A binder for this site on a bacterial DUF4145 domain-containing protein has to suit two kinds of chemistry at once. The target's helices present a hydrophobic stretch of leucine, isoleucine and tyrosine alongside a polar region rich in carboxylates and amides. The binder, a 64-residue miniprotein, must cover the first without burying the charges of the second unpaired. All structures and binding outcomes here come from computation, not measurement.

Target sequence: MTIHSYSKLEIATQQLDTALMLYFEDKNYFSVITLAGAAEEILAVYLKLHKQPNAFEEMLDSSLLIGELLYNSKGSRDSMYKTINRVKNGSKHMKGRDDINIQCNLKEEAQNILDRAVSNFYTLMTFENLNETSLMKKFNSQLVSK

Starting binder: MKEEILEAVKKLLRLAKRSPKGSALRKGYLDLAQIVVDYVEDNAEDDDDEEFLEALEDMIDEFL

Structure prediction before any mutation:
């Protein structure tokens, strides 16, 4: 019997590193979105255990705050969540006849999700014994040079 | 209120600073800050409003 125990943190780190590898090879952007999205979500729960906000929540909260402040508009958190995560969720689920196709800028979606997952990872590094990978360093170097 | 607007811009700039230059997150926070500035500009009526607008613009320019 060879059942092994794996931490969710190890799983998220491997998923993110693989997503970055595929991203830099300009291949399998739907796999990038799924792997980075899974890592983003796992890392977000770890951040919650440390009572820290994650990148997605901070952006969502800021957008809702501005809408309410300027326009006295109560935006729907659920509606914004669904909009921002449409491609990530659509890449994992099929809901029937009215859900056959997804329209998106695929590379842009992959970049956005990688940004959020990498941000969560870096924030978590201050609370967990995590190390930056070479691909994360490369990803940040490309962002700086843009 | 001007006080609430000022605090919102400060928060957005703090969040942008935590993100690498060129990142989608940083651009997102700066875009939100610009939305606030545009709102203030569109609703400026007197010299106090124009002075407040200038202060917000200076904060963003100093950040960039």
């Amino acid at each position: 019997m060879t059942i092994h125990s794996y931490s969710k943190l190890e799983i998220a780190t491997q998923q993110l590193d693989t997503a970055l590898m595929l991203y830099f090879e300009d291949k399998n952007y739907f796999s990038v979105i799924t792997l980075a999205g899974a890592a983003e979500e796992i890392l977000a729960v770890y951040l919650k255990l440390h009572k820290q906000p994650n990148a997605f929540e901070e952006m969502l909260d800021s957008s809702l705050l501005i809408g309410e402040l300027l326009y006295n508009s109560k935006g729907s958190r659920d509606s914004m969540y669904k909009t921002i995560n449409r491609v990530k969720n659509g890449s994992k689920h099929m809901k029937g006849r009215d859900d056959i196709n997804i329209q998106c800028n695929l590379k842009e979606e992959a970049q956005n999700i990688l940004d959020r997952a990498v941000s969560n990872f870096y924030t978590l590094m201050t609370f967990e014994n995590l190390n930056e990978t070479s691909l994360m360093k490369k990803f940040n170097s490309q962002l700086v040079s843009k | 209120m001007k006080e609430e607007i000022l605090e919102a811009v400060k928060k957005l700039l703090r969040l942008a600073k935590r993100s690498p230059k060129g990142s989608a997150l940083r651009k997102g926070y700066l875009d939100l800050a610009q939305i606030v500035v545009d709102y203030v500009e569109d609703n400026a009526e007197d010299d106090d409003d124009e002075e407040f607008l200038e202060a917000l613009e200076d904060m963003i320019d100093e950040f960039l």

At the start, the binder's first helix lays E4 and I5 against target L69 and L12 against target I66, while its R18 forms a salt bridge with target E58. A loop leads to the second helix, where binder L25, Y29, L32, V36 and Y39 line the interface. Each design is built on the running best and compared with it. Mutated positions always belong to the binder.

## Design 1

Changing E to N at position 4, R to W at position 18 and S to L at position 23 gives a large predicted loss. No reliable pose emerges, so the new contacts are unknown. Tryptophan cannot reproduce the salt bridge to target E58, and leucine puts a hydrophobic group near target D115, but neither can be blamed alone.

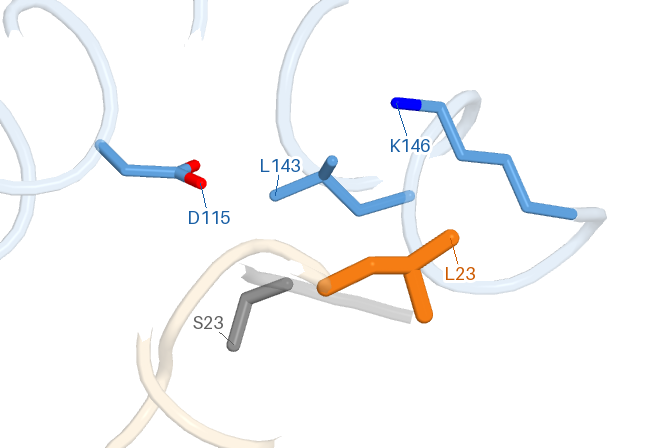
S to L at position 23, overlaid on the earlier pose near target D115, L143 and K146, with the old side chain gray, the new one orange and target residues blue. These views use one predicted model apiece and draw its polar contacts as dashes; the description keeps to bonds found in a majority of the models.

## Design 2

With I to F at position 5, R to K at position 18 and L to F at position 32, the modelled interaction gets much weaker. Locally, little looks amiss: binder F5 adds target L70 to its packing, K18 keeps the bridge to target E58, and F32 reaches target I66 as well as S62 and S63. However, the binder shifts, and its K21 loses a backbone hydrogen bond to target V144. The ring at position 32 may be too bulky for the original fit.

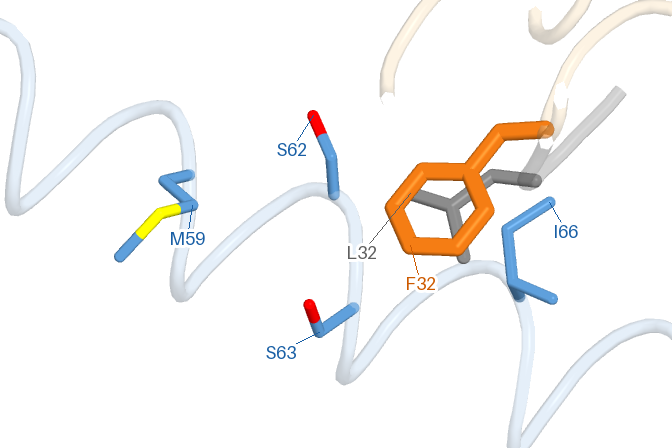
L to F at position 32, with target M59, S62, S63 and I66.

## Design 3

Together, L to F at position 15, A to V at position 24 and L to H at position 32 are predicted to destabilize the complex severely. The binder cannot be placed with confidence. Histidine replaces a leucine that lay against target S62 and S63, and β-branched valine is a poorer helix former than the alanine whose backbone bonded to target D115. Either could contribute.

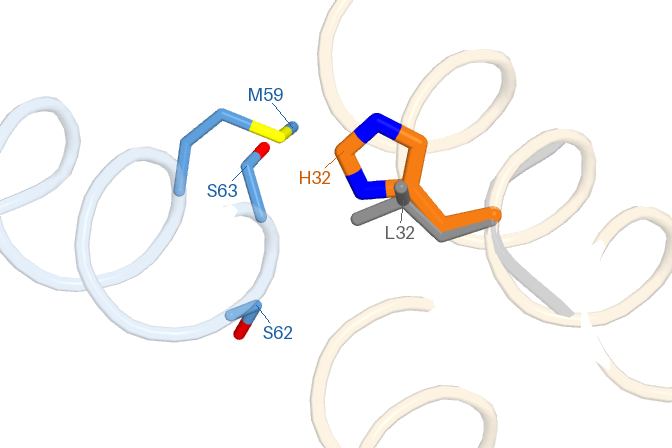
L to H at position 32, overlaid on the earlier pose beside target M59, S62 and S63.

## Design 4

A large predicted loss follows from E to H at position 4, R to Y at position 18 and K to G at position 21. The binding mode is uncertain. Tyrosine offers target E58 no positive charge, and glycine may loosen the loop where the binder's backbone met that of target V144.

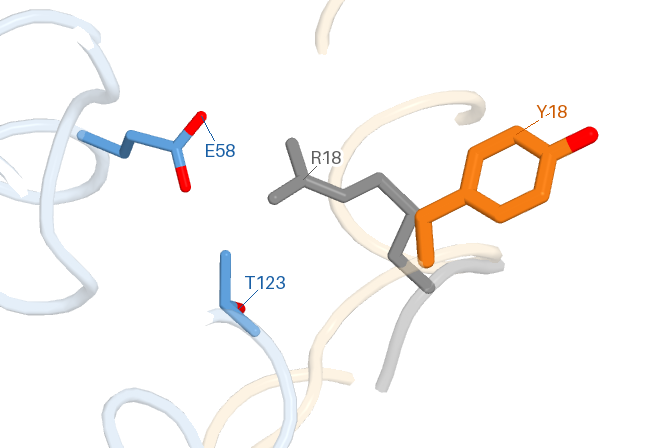
R to Y at position 18, overlaid on the earlier pose near target E58 and T123.

## Design 5

This design combines E to R at position 4, A to L at position 8 and K to R at position 21, and the modelled interaction weakens sharply. Binder R4 still rests on target L69, while R21 packs against target V144 in place of the backbone bond. Binder L8 contacts target L65, I66 and L69, where alanine hardly reached.

Despite a few other new contacts, binder L12, Y29 and L32 lose their packing on target I66, S62 and S63, respectively. The larger residue at position 8 may prop the helices away from the target.

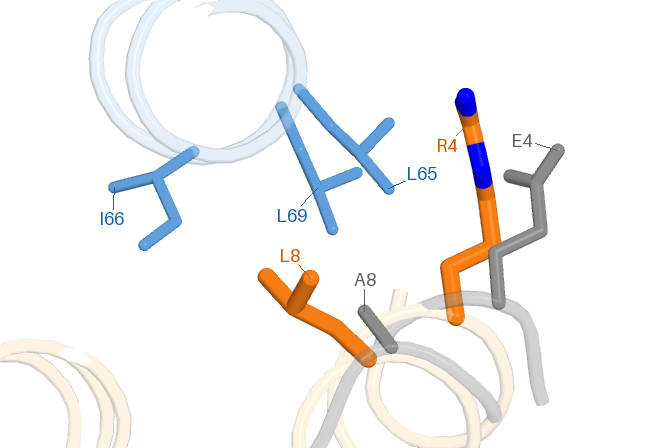
A to L at position 8 and E to R at position 4, with target L65, I66 and L69.

## Design 6

Mutating R to S at position 18, L to Y at position 25 and Y to D at position 29 is predicted to destabilize the complex greatly. No dependable pose is found. Binder L25 had nestled among target A55, D115 and R116, where tyrosine may not fit. Aspartate gives up the ring that covered target E58, M59 and S62, and brings negative charge near E58 just as that residue loses its arginine partner.

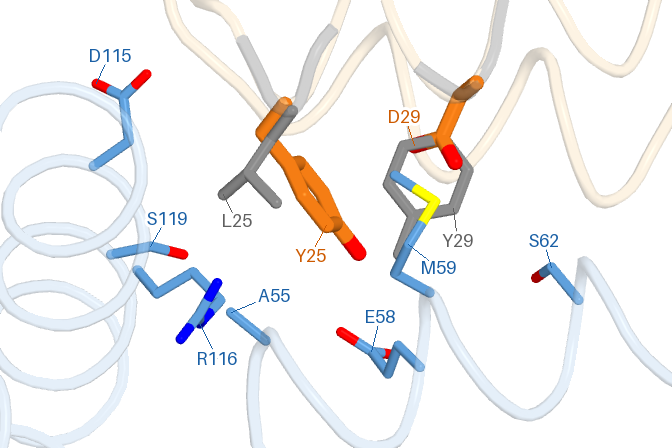
L to Y at position 25 and Y to D at position 29, overlaid on the earlier pose among target A55, E58, M59, S62, D115 and R116.

## Design 7

The mutations I to Y at position 5, P to Q at position 20 and D to N at position 46 yield a predicted gain. Binder Y5 spans target L69 and L70, where isoleucine covered only L69. Binder Q20 packs against target N140, which proline only grazed, and position 46 has no lasting contact before or after.

The wider packing plausibly accounts for the gain, which comes even though binder K21 loses its backbone bond to target V144. Phenylalanine made the same contacts at position 5 in design 2, so the loss there probably arose elsewhere. All three mutations enter the running best.

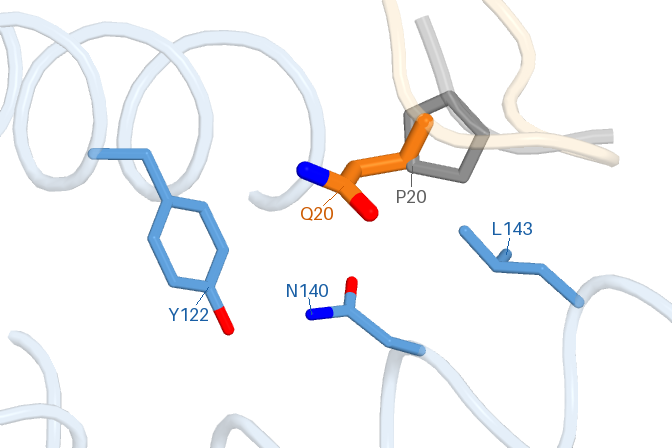
P to Q at position 20, with target Y122, N140 and L143.

## Design 8

After K to M at position 11, L to K at position 15 and A to N at position 24, the modelled interaction gets stronger. Binder L15 had only skimmed target E58 and S62, whereas K15 packs along E58 and forms a salt bridge with it. Binder N24 keeps the backbone hydrogen bond to target D115 and adds a hydrogen bond to target N112. Binder M11 remains peripheral.

Elsewhere, binder Q20 gains target L143, and Y29 stops packing on target E58 and S62. Matching polar side chains to polar partners is the likely benefit, though the mutations are not tested separately. All three carry forward in the new running best.

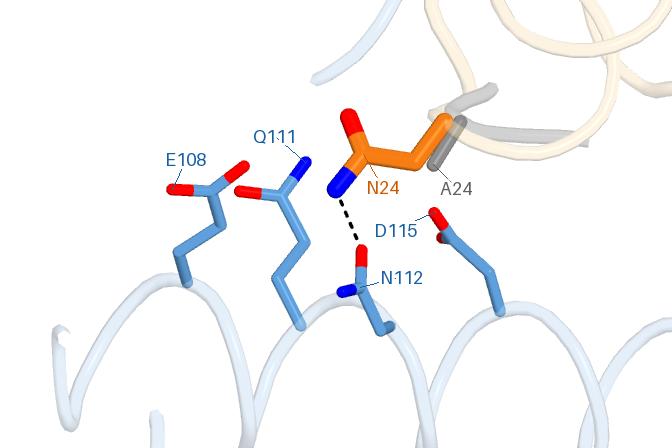
A to N at position 24, with target E108, Q111, N112 and D115.

## Design 9

Introducing G to N at position 22, N to K at position 24 and V to E at position 36 produces a large predicted loss. The binder has no well-defined placement. Lysine removes the amide at the position that bonded to target N112, and the loop gives up a flexible glycine. Glutamate puts a charge where valine met target I66, which is probably costly on so hydrophobic a surface.

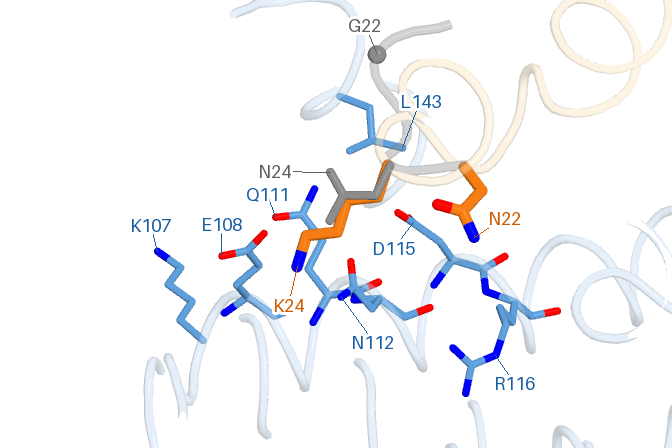
N to K at position 24 and G to N at position 22, overlaid on the earlier pose near target E108, N112, D115, R116 and L143.

## Design 10

The modelled interaction is far weaker with N to M at position 24, Y to R at position 29 and Y to M at position 39. There is no trustworthy pose to inspect. Along with the amide at position 24, the binder loses two tyrosines that combined packing with a hydrogen bond to the target's backbone: Y29 at target M59, and Y39 at target L70, with further packing on Y71. The replacements presumably cannot fill both roles.

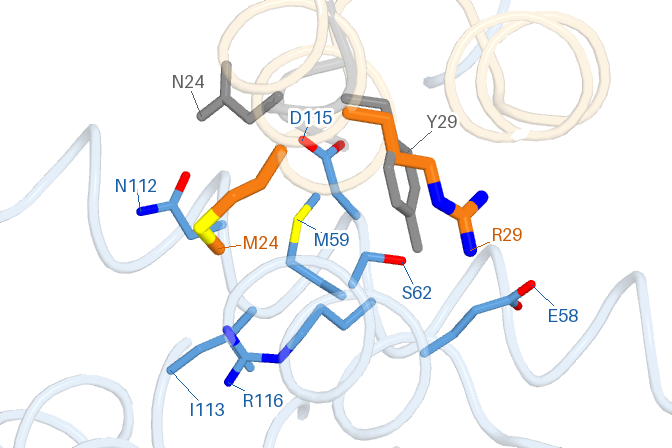
N to M at position 24 and Y to R at position 29, overlaid on the earlier pose near target E58, M59, S62, N112, D115 and R116.

## Design 11

Here L to I at position 12, L to M at position 25 and L to T at position 32 are predicted to destabilize the complex heavily. The pose is unresolved. These leucines had packed on target I66, on A55, D115 and R116, and on S62 and S63, respectively. The first two swaps keep hydrophobic character, so shape may matter, as may placing two β-branched residues in helices.

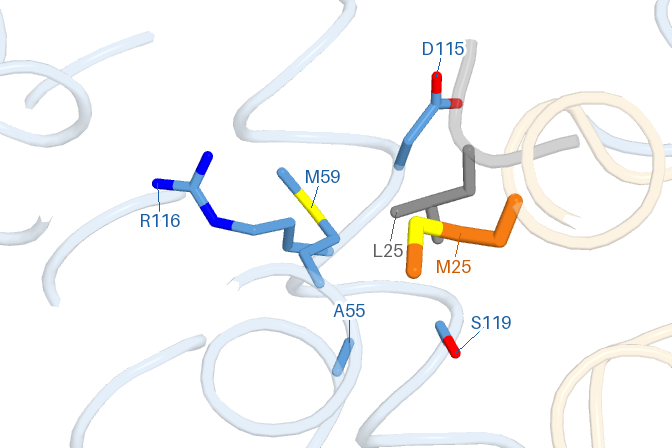
L to M at position 25, with target A55, M59, D115, R116 and S119.

## Design 12

For S to E at position 23, L to I at position 25 and Y to H at position 39, the result is a large predicted loss. Binder I25 loses target A55 and only brushes D115 and R116. Binder H39 still touches target L70, but without the hydrogen bond or the packing on Y71. Binder E23 gains target L143, while Q20 lets go of both L143 and N140. New contacts around the loop apparently cannot offset the looser fit of the second helix.

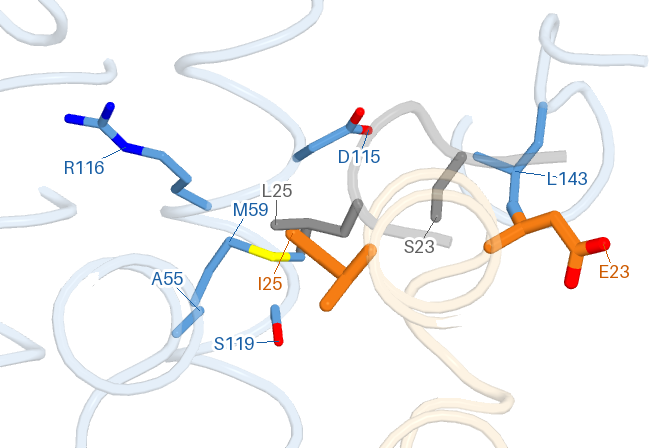
L to I at position 25 and S to E at position 23, with target A55, M59, D115, R116, S119 and L143.

## Design 13

Combining E to L at position 4, R to H at position 18 and I to E at position 35 leaves the modelled interaction about the same. Binder L4 packs on target L69 as glutamate did. Binder H18 loses the bridge to target E58, and Q20 its packing, while E35 hydrogen-bonds to target Y71, which isoleucine scarcely touched.

These changes may cancel. The bridge from position 18 appears dispensable here, perhaps because binder K15 also pairs with target E58. The running best is unchanged.

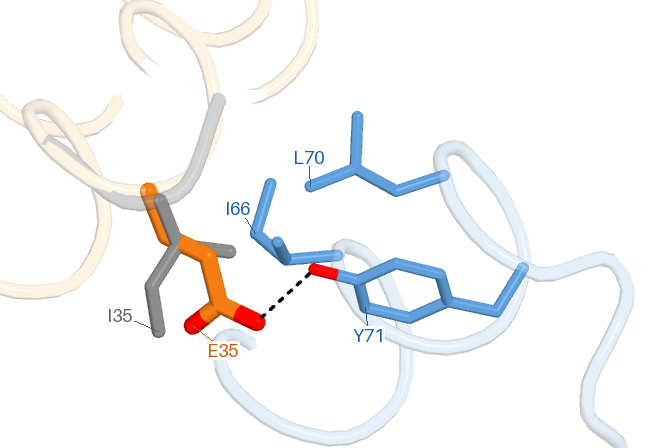
I to E at position 35, with target I66, L70 and Y71.

## Design 14

With M to A at position 1, K to V at position 15 and Y to W at position 29, the complex is predicted to be strongly destabilized. No convincing pose results. Binder M1 had no persistent contact, which points toward the other two mutations. Valine cannot pair with target E58, and tryptophan is larger than tyrosine and lacks its hydroxyl for bonding to the backbone of target M59.

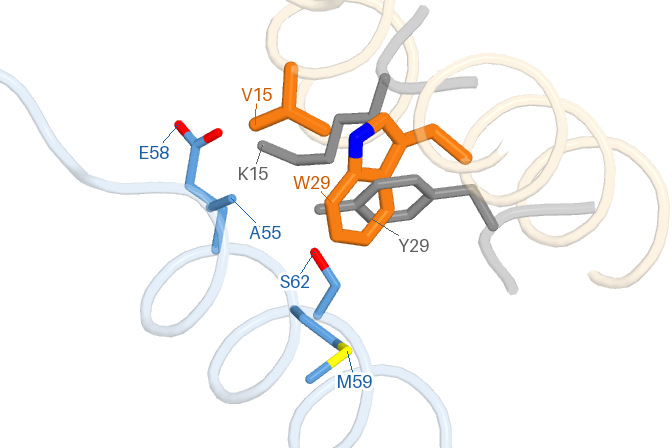
Y to W at position 29 and K to V at position 15, with target A55, E58, M59 and S62.

## Design 15

A predicted loss accompanies M to E at position 11, L to F at position 12 and K to R at position 15. Binder R15 keeps the salt bridge and adds hydrogen bonds to target S62 and the backbone of E58. Binder F12 spreads beyond target I66 onto S62 and L65, while E11 makes no stable contact.

Among other rearrangements, binder L25 loses target A55 and L32 loses target S63. The new contacts alone do not explain the outcome, but added bulk on the first helix may unseat the second.

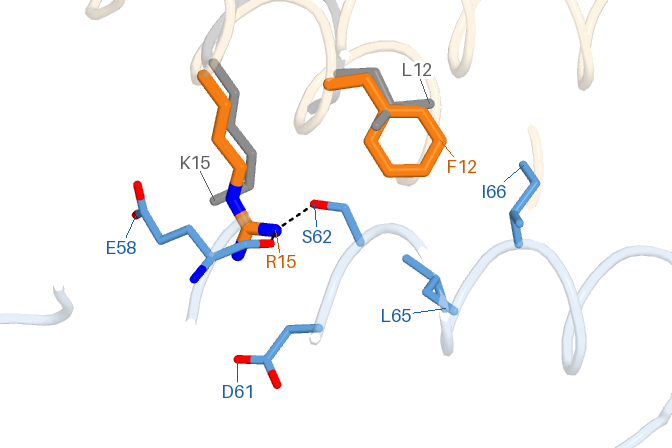
K to R at position 15 and L to F at position 12, with target E58, D61, S62, L65 and I66.

## Design 16

Changing M to N at position 1, R to K at position 18 and L to P at position 25 makes the modelled interaction much weaker. Position 1 stays uninvolved, and binder K18 no longer forms a bridge to target E58. Binder P25 keeps target D115 but loses A55 and R116, while Q20 and N24 pick up some nearby contacts. Since design 13 tolerates losing the bridge, proline's short reach is the likelier cause.

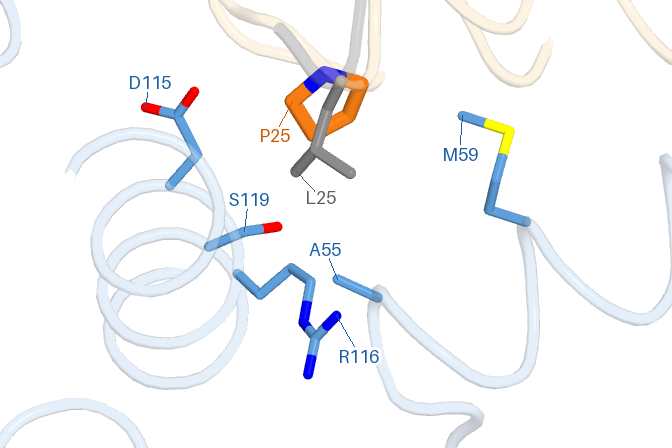
L to P at position 25, with target A55, M59, D115, R116 and S119.

## What the target wants

The best design overall is design 8, which includes the mutations of design 7. It has a confidently modelled interface and a predicted gain over the start.

Final binder: MKEEYLEAVKMLLRKAKRSQKGSNLRKGYLDLAQIVVDYVEDNAENDDDEEFLEALEDMIDEFL

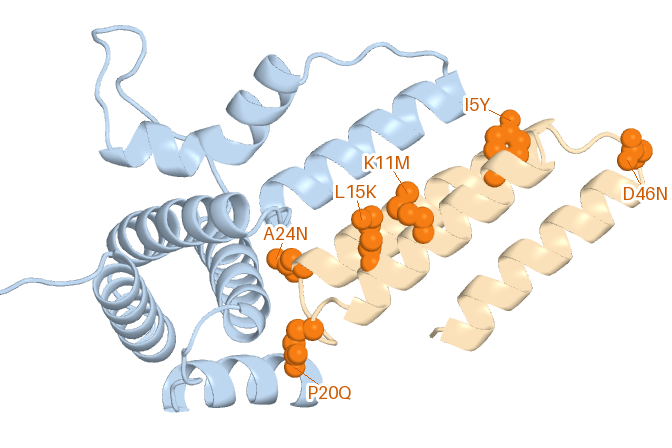
The final complex, with the target pale blue, the binder pale orange and side chains that differ from the start as orange spheres.

Because mutations always came in groups, preferences at single positions are inferences. The predictions favor leucine at binder positions 12, 25 and 32, valine at 36 against target I66, and tyrosine at 29 and 39, where it both packs and bonds to the target's backbone. Every design that alters one of these shows a predicted loss. An aromatic ring at position 5 suits target L69 and L70.

On the polar side, the predictions favor lysine at binder position 15 for target E58, supported by arginine at 18, with asparagine at 24 for target N112 and glutamine at 20 for target N140 and L143. Positions 4, 18 and 35 show some latitude. They argue against added bulk at positions 8, 12 and 32, reshaping position 25, and negative charge at 29 or 36. Extra contacts tend not to help when the binder's central side chains lose their own.